Student: What are the two sequences here?

Tutor: The target is a HAD family phosphatase from Chloroflexota, and the binder is a 77-residue minibinder.
Target sequence: MAQSQQKFVAAIFDMDGLMLDTERIYHRVWQAAGRELGYEISDETMLATTGRTFPDGYRLVQEACGPDFPMAVFQALWPVHWHDDVSRNGIPQKPGLLELLDWIDEIGLAKAVATSTTRDEALFTLRAGGIAHRFTTVVTGDQIVHGKPAPDIYLLTAERLGVEPARCVAFEDSEAGVLAAAAAGMYTIMVPDTKAPSPAVAARAAYVAPTLHEARALVLRLWQGATS
Starting binder sequence: SFFLDTLKAWAQVFKDQGNEDVLQFVLRVIEGRKKGNVDFDEVERTVRELREANKDNKYFHYFVPFLEWMKEAFELS

The predicted pose of the binder on its target:
């Protein structure tokens, strides 16, 4: 790849599941909301919802808890529990995040967030994760027409940073996100949250790292070997 | 979006209760959210107007903090 001969000029980060460990909070919050309604949502059911959309998760909870499960109430209540939990406890950062951001800041590389959530949701989440101050550029799903796996959010992010997409490294945890960043022409590092990628998606990533520690080691090596 | 989907769930809860006044309020908030122009001063005024009739409605008491969260998130953006 021609990218290995040029220094990257920007690093672009997904938010949920990449920088911030939101999945663990969803599990305990959903189980707490279920208990309030008189239902024990099992650990096995919560594991089955991992990595799925909310509609799929709701279907799995309904199937596990039966036809009398008060789904409308559950959907309305668990976000109240989410906000309360997050306001008290914050959102855990993924391993290696701060080390990677510190290195990026040390070398003066531009950085941004590219997230499928809306602006107000994203800024709340970044603040709750203790990293909102690390980013001046946050591109959100309500600013684009076609979401991931379409490249639109990554192309808009590169445009806002004033850089060529081919000069960007992108960090993603999801298959849709990897496809979006790769379609934008970015050097894409996948750091899976809960599931290994399919072989087809893995082939679209330049590298699959187990944590952001290994992702940092890779980009440090690429930076040191690059000519400009 | 997360906030919009949650508002729709609240609309269903109040519809199931037969609580027409709160349901119509939620539907107005949904329309404002879709247009990007929720009037949070009007929201707060309407909550105050609905509070007495709903003082024993536990779901109304959960809905109010959710609206406050929406406002908080909007003000951060």
């Amino acid at each position: 790849m021609a990218q290995s001969q040029q220094k990257f000029v920007a690093a672009i980060f997904d938010m949920d599941g990449l920088m911030l460990d939101t999945e663990r909070i969803y599990h305990r919050v959903w189980q707490a909301a279920g208990r309030e309604l008189g239902y024990e949502i099992s650990d096995e059911t919560m594991l089955a919802t991992t990595g799925r959309t909310f509609p799929d998760g709701y279907r799995l909870v309904q199937e596990a808890c039966g036809p009398d499960f008060p789904m409308a109430v559950f959907q309305a209540l668990w976000p109240v529990h989410w906000h309360d939990d997050v306001s008290r406890n914050g959102i855990p950062q993924k391993p290696g995040l701060l080390e990677l951001l510190d290195w990026i800041d040390e070398i003066g590389l531009a950085k941004a967030v590219a997230t499928s959530t809306t602006r107000d949701e994203a800024l709340f989440t970044l603040r709750a994760g203790g990293i909102a101050h690390r980013f001046t550029t946050v591109v959100t799903g309500d600013q684009i027409v076609h979401g991931k796996p379409a490249p639109d959010i990554y192309l808009l992010t590169a445009e806002r940073l004033g850089v060529e997409p081919a000069r960007c490294v992108a960090f993603e945890d999801s298959e849709a996100g990897v496809l979006a960043a790769a379609a934008a022409g970015m050097y894409t590092i996948m750091v899976p949250d809960t599931k290994a990628p399919s072989p087809a998606v893995a082939a679209r990533a330049a590298y699959v790292a187990p944590t952001l520690h290994e992702a940092r080691a890779l980009v440090l090596r690429l930076w040191q070997g690059a000519t400009s | 979006s997360f906030f919009l989907d949650t508002l729709k769930a609240w609309a269903q809860v109040f519809k199931d209760q037969g609580n027409e006044d709160v349901l119509q309020f939620v539907l107005r908030v949904i329309e404002g959210r879709k247009k990007g122009n929720v009037d949070f001063d009007e929201v707060e005024r309407t909550v105050r107007e609905l509070r007495e009739a709903n003082k024993d409605n536990k779901y109304f008491h959960y809905f109010v903090p959710f609206l406050e969260w929406m406002k908080e998130a909007f003000e951060l953006s």

Student: Where does the binder sit, and how firm is all this?

Tutor: It covers three stretches of the target: E36 and L37; the helical run from A72 to H83, rich in greasy and aromatic side chains; and T118 to R127, where acidic D120 and E121 sit near F124 and R127. Binder helices 1 and 4 make most of the contacts, and R33 on helix 2 adds a salt bridge to D120. The structures are computed models, and every binding effect we discuss is likewise a computational prediction, not a measurement.

Student: Start with Y59D on helix 4. Y59 packs against the target's V73. Assuming the Y59D variant were built, would it beat the incumbent at binding the target?

Tutor: Probably not; the prediction has them even, so the incumbent keeps Y59. D59 hardly reaches V73. A charged side chain has little to offer a greasy valine, but losing this contact seems to cost little.

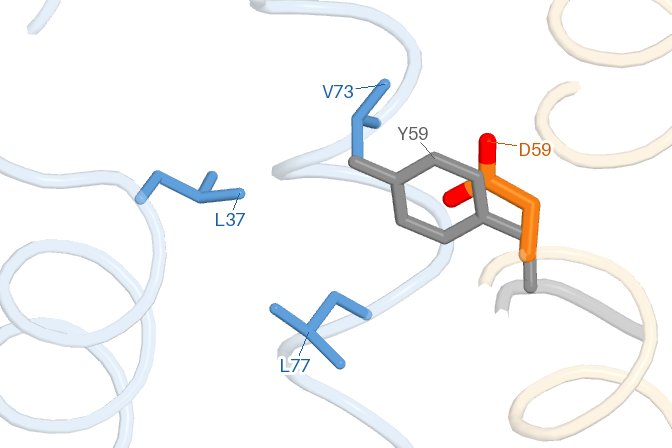
Y59D beside the target's L37, V73 and L77, with the old side chain in gray, the new one in orange and target residues in blue. The close-ups each come from a single predicted structure, whose polar contacts are dashed; only those that persist from model to model count as bonds in the text.

Student: Next is W69F, also on helix 4. W69 packs against the target's P79, W82, H83 and F124. Does the binder become less sticky toward the target?

Tutor: No, it is predicted to become stickier, so W69F is carried forward. F69 still packs on W82, H83 and F124, while the binder's own F66 now covers P79. Perhaps the smaller ring suits this aromatic patch better while leaving room for F66.

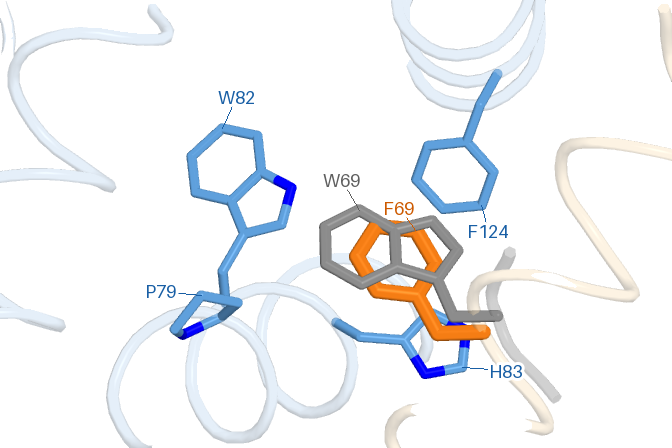
W69F beside the target's P79, W82, H83 and F124.

Student: At the C-terminal end, S77 rests against the target's D120. Should S77L be considered a gain-of-binding mutation?

Tutor: No, predicted binding is neutral, and S77 stays. L77 touches R119 as well as D120, and the binder's E72 picks up a salt bridge with R127. Yet leucine's new neighbors are charged, which may be why the extra contact brings no net gain.

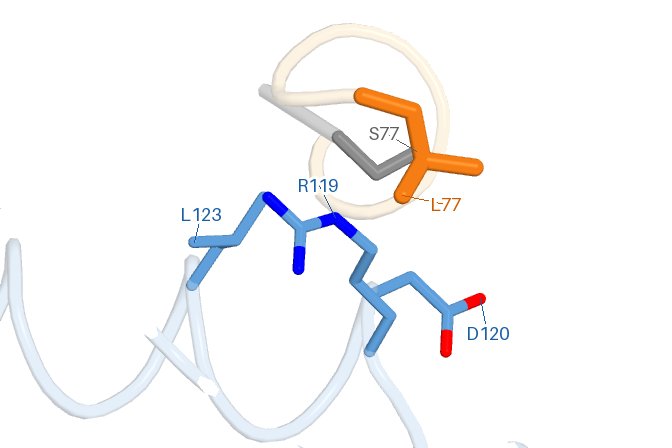
S77L beside the target's R119, D120 and L123.

Student: Now A73E on helix 4. A73 is a small residue packed against D120. Compared with the incumbent, has binding to the target improved?

Tutor: No, the model has it declining, so A73 stays. E73 still packs on D120, but it puts one negative charge next to another, and repulsion is the likely problem. The binder's F2 and F3 also lose contacts, with E121 and D120 respectively.

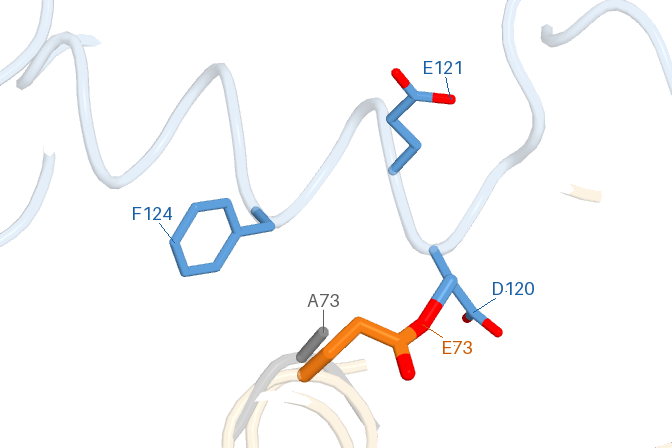
A73E beside the target's D120, E121 and F124.

Student: Back to position 77, where the serine touches D120. S77A: good idea or bad idea for binding?

Tutor: Neither, really; predicted binding holds steady, and the incumbent is unchanged. A77 keeps the packing on D120. The serine's hydroxyl made no hydrogen bond to the target in the model, so removing it probably gives up little.

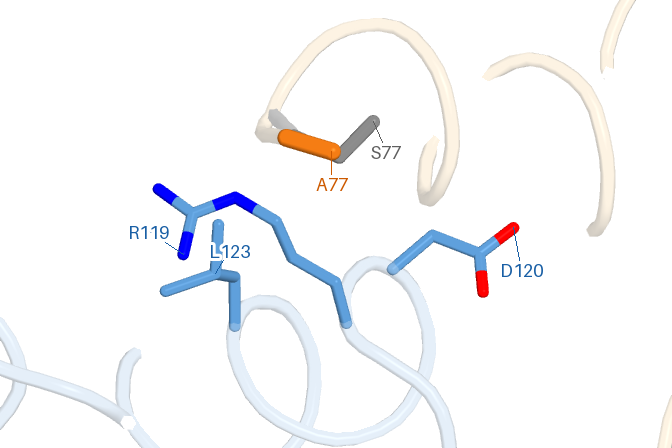
S77A beside the target's R119, D120 and L123.

Student: Here's a pair at the N-terminus, S1I with F2N. S1 hardly meets T118, while F2 packs on W78, P79 and E121. If that design were built, would it outdo the incumbent?

Tutor: Probably not; they're predicted to be even, so neither mutation is kept. I1 packs on W78 and W82, and its backbone hydrogen-bonds to Y26. N2 has only a faint contact with E121. The binder's R33 gains a hydrogen bond to T118 and a salt bridge with E121. Gains and losses may cancel, but the pair can't show each mutation's share.

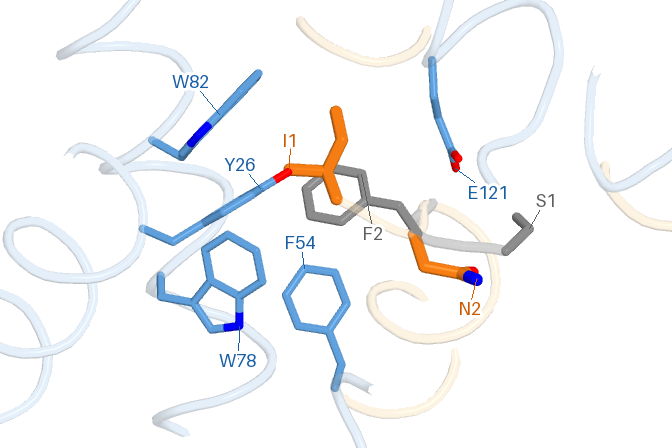
S1I and F2N beside the target's Y26, F54, W78, W82 and E121, with the old binder laid onto the new pose.

Student: Another pair, A9L with Q12A, on helix 1. A9 packs on the target's Q75 and A76, and Q12 on A72. Does this make the binder less sticky?

Tutor: Yes, much less sticky by prediction, so A9 and Q12 remain. L9 touches A72, Q75 and A76, but A12 has no lasting contact. The binder's T6 loses P79, and V13 loses A72. The bulkier leucine may disturb the fit, though the blame can't be divided between the two mutations.

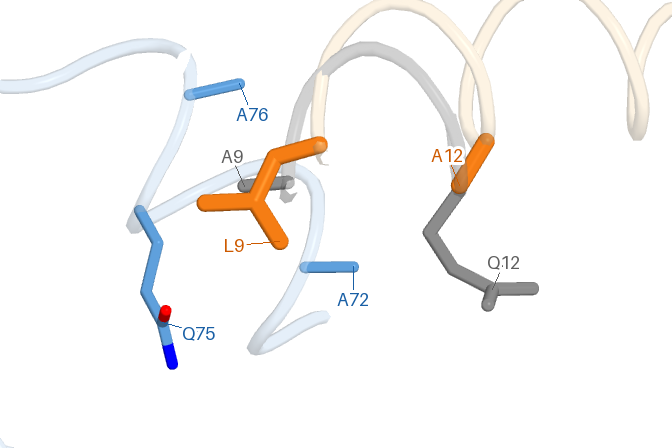
A9L and Q12A beside the target's A72, Q75 and A76.

Student: On helix 4, E72 hydrogen-bonds to the target's H83 and packs on F124. Is E72L a gain-of-binding mutation?

Tutor: No, it's predicted to lose binding, and E72 stays. L72 keeps the packing on F124 but can't hydrogen-bond to H83 through its side chain. That lost polar contact is the likeliest cost.

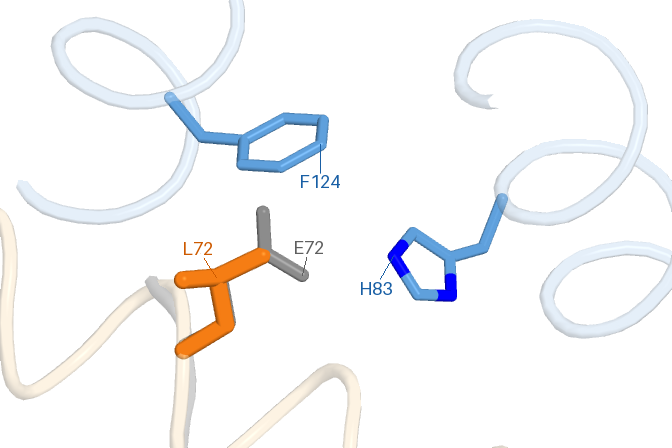
E72L beside the target's H83 and F124.

Student: What about Q12M together with E72D? Q12 packs on A72, and E72 has those same contacts with H83 and F124. Is binding better than the incumbent's?

Tutor: No, it's expected to be worse, so both stay out. M12 still packs on A72. D72 keeps the hydrogen bond to H83 but loses F124, perhaps because aspartate is shorter. The binder's T6, A73 and S77 lose contacts too, while F2 and A9 gain some. The two mutations' effects remain tangled.

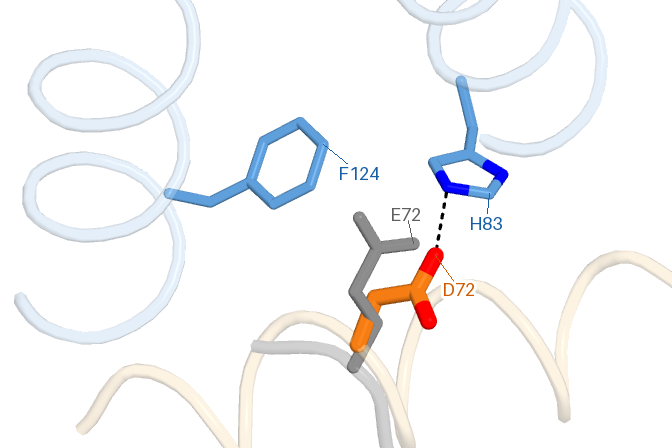
E72D, one of this design's two mutations, beside the target's H83 and F124.

Student: Then Y62R with L76W. Y62 hydrogen-bonds to E36 and packs on E36 and L77; L76 packs on F124 and R127. Good idea or bad?

Tutor: Neither; the two designs are predicted to bind about equally, and the incumbent stands. R62 forms a salt bridge with E36 and still packs on L77, as its positive charge allows. W76 keeps F124 and R127. Elsewhere S1 hydrogen-bonds to E121, R33 to T118, and T6 packs on A76, all without a predicted net gain.

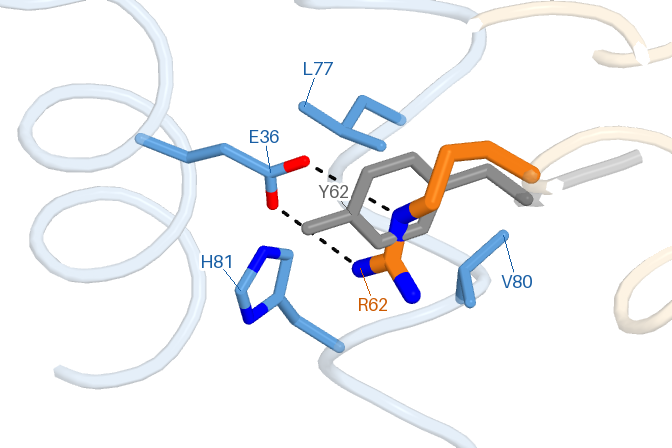
Y62R, one of this design's two mutations, beside the target's E36, L77, V80 and H81.

Student: Next, F69L with L76F. F69 packs on W82, H83 and F124, and L76 on F124 and R127. Would this one beat the incumbent?

Tutor: Most likely not; it's predicted to fall far short, so neither mutation is adopted. L69 touches only H83. F76 packs on R127, with a backbone hydrogen bond there, but loses F124. The binder's F66 and E72 also lose P79 and F124. Much of the aromatic patch is left uncovered, though this pair doesn't say which mutation matters more.

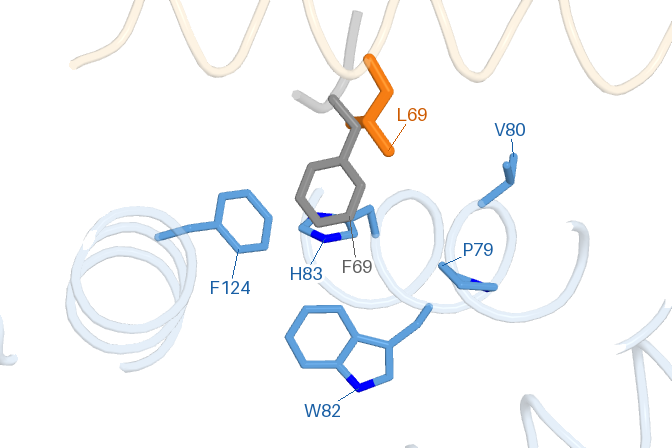
F69L, one of this design's two mutations, beside the target's P79, V80, W82, H83 and F124.

Student: And F3R with E72D? F3 packs on D120, while E72 contacts H83 and F124. Does the binder get less sticky?

Tutor: Yes, far less by prediction, and the incumbent keeps F3 and E72. R3 packs on E121, with a backbone hydrogen bond to it, but D72 has no lasting contact. The binder's V13, A73 and S77 lose theirs as well. Opposite charges near E121 evidently don't make up for the rest, and the two mutations can't be separated.

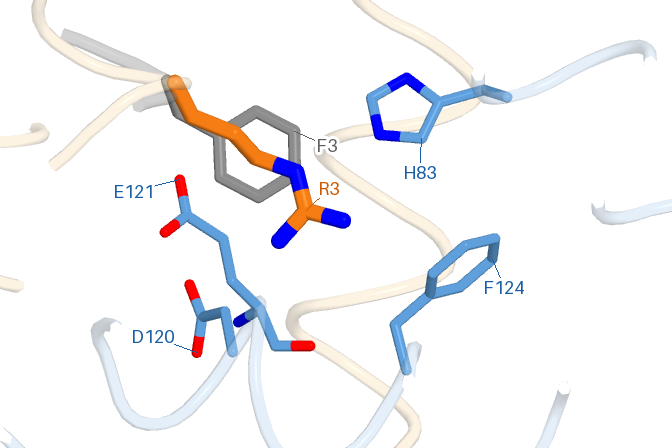
F3R, one of this design's two mutations, beside the target's H83, D120, E121 and F124.

Student: Take F69L by itself, then, with F69 still on W82, H83 and F124. Does it count as gain-of-binding?

Tutor: No, it's a large predicted loss, so F69 stays. L69 keeps H83 and F124 but drops W82, and again F66 loses P79 and E72 loses F124. Leucine is greasy but not aromatic, which probably suits this patch poorly. This mutation alone is enough for a large drop, although L76F's own effect stays unknown.

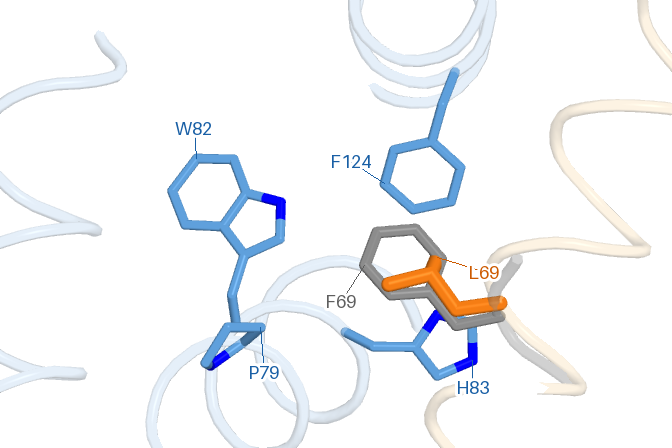
F69L on its own, beside the target's P79, W82, H83 and F124.

Student: Position 72 again: E72N, replacing the glutamate that bonds H83 and packs on F124. Has binding improved?

Tutor: No, a decline is predicted, and E72 is retained. N72 has only a slight contact with H83 and none with F124. Asparagine is polar but shorter and uncharged, so it likely replaces neither role.

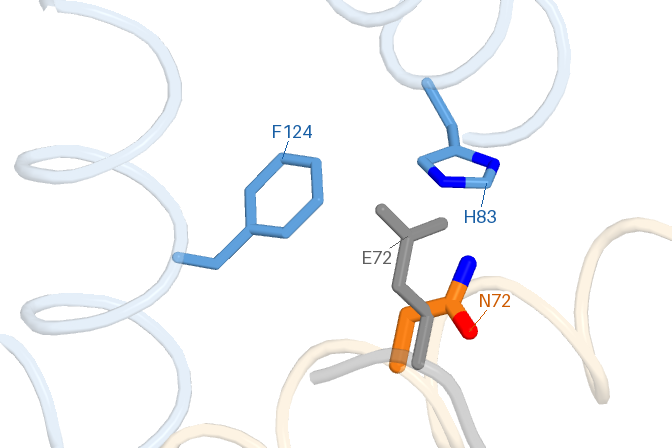
E72N beside the target's H83 and F124.

Student: Now F2M with P65S. F2 packs on W78, P79 and E121; P65 only grazes V80. Good idea or bad idea?

Tutor: Good idea: affinity is predicted to rise, and both mutations join the incumbent. M2 packs on W78 and has a backbone hydrogen bond to E121; S65 still only grazes V80. S1, T6 and R33 gain the same contacts they gained with Y62R and L76W, where binding didn't improve, so the contacts don't really explain this result. Nor can credit be assigned to either mutation.

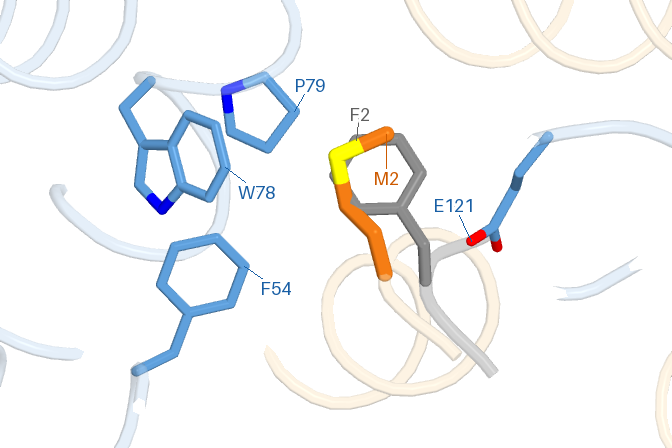
F2M, one of this design's two mutations, beside the target's F54, W78, P79 and E121.

Student: Then Y62H with L76M. Y62 hydrogen-bonds to E36 and packs on E36, L77 and V80; L76 packs on L123, F124 and R127. Built as modelled, would it come out ahead?

Tutor: Probably not; the prediction is a tie, and the incumbent stands. H62 keeps the hydrogen bond to E36 and the packing on L77, while M76 keeps F124 and R127. The main contacts survive, which fits an even result.

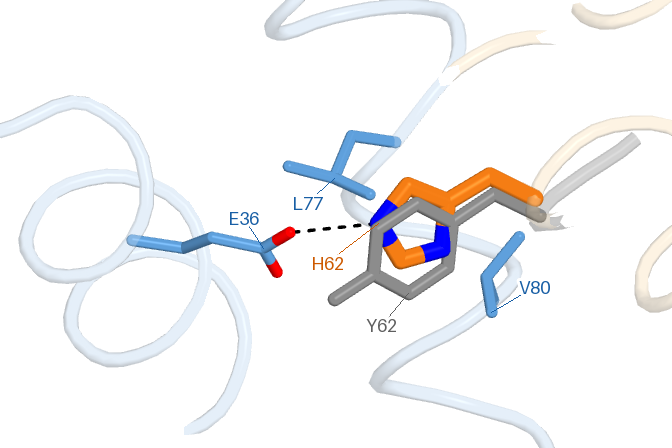
Y62H, one of this design's two mutations, beside the target's E36, L77 and V80.

Student: So which design finishes best?

Tutor: The one carrying W69F, F2M and P65S, predicted to bind far better than the starting design.
Final binder sequence: SMFLDTLKAWAQVFKDQGNEDVLQFVLRVIEGRKKGNVDFDEVERTVRELREANKDNKYFHYFVSFLEFMKEAFELS

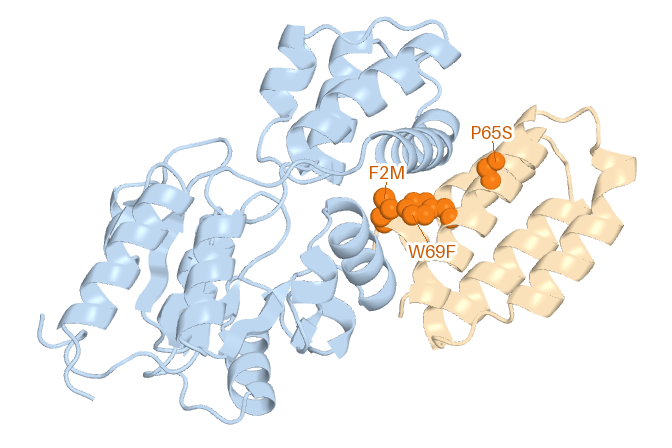
The whole final complex, with the target in pale blue, the binder in pale orange and the side chains that differ from the start as orange spheres.

Student: What does this target want from a binder?

Tutor: The predictions favor an aromatic at 69, against W82, H83 and F124: phenylalanine beats tryptophan, and leucine does badly. They favor glutamate at 72, which both hydrogen-bonds to H83 and packs on F124. Leucine and asparagine each fall short there, and aspartate appears only in losing pairs. Position 73, beside D120, should avoid negative charge; small alanine serves well.

On helix 1, keeping A9, Q12 and F3 is the safer choice, though their replacements were tried only in pairs. Methionine at 2 looks promising, but it arrived with P65S. Position 62 seems to need a partner for E36, and tyrosine, arginine or histidine will do. Position 76 accepts leucine, tryptophan or methionine, though 62 and 76 changed together in those designs. Positions 59 and 77 look forgiving, so they're good places to adjust other properties. R33 pairs with acidic D120 and E121 in the final model, which makes sense by charge, but no mutation tests it.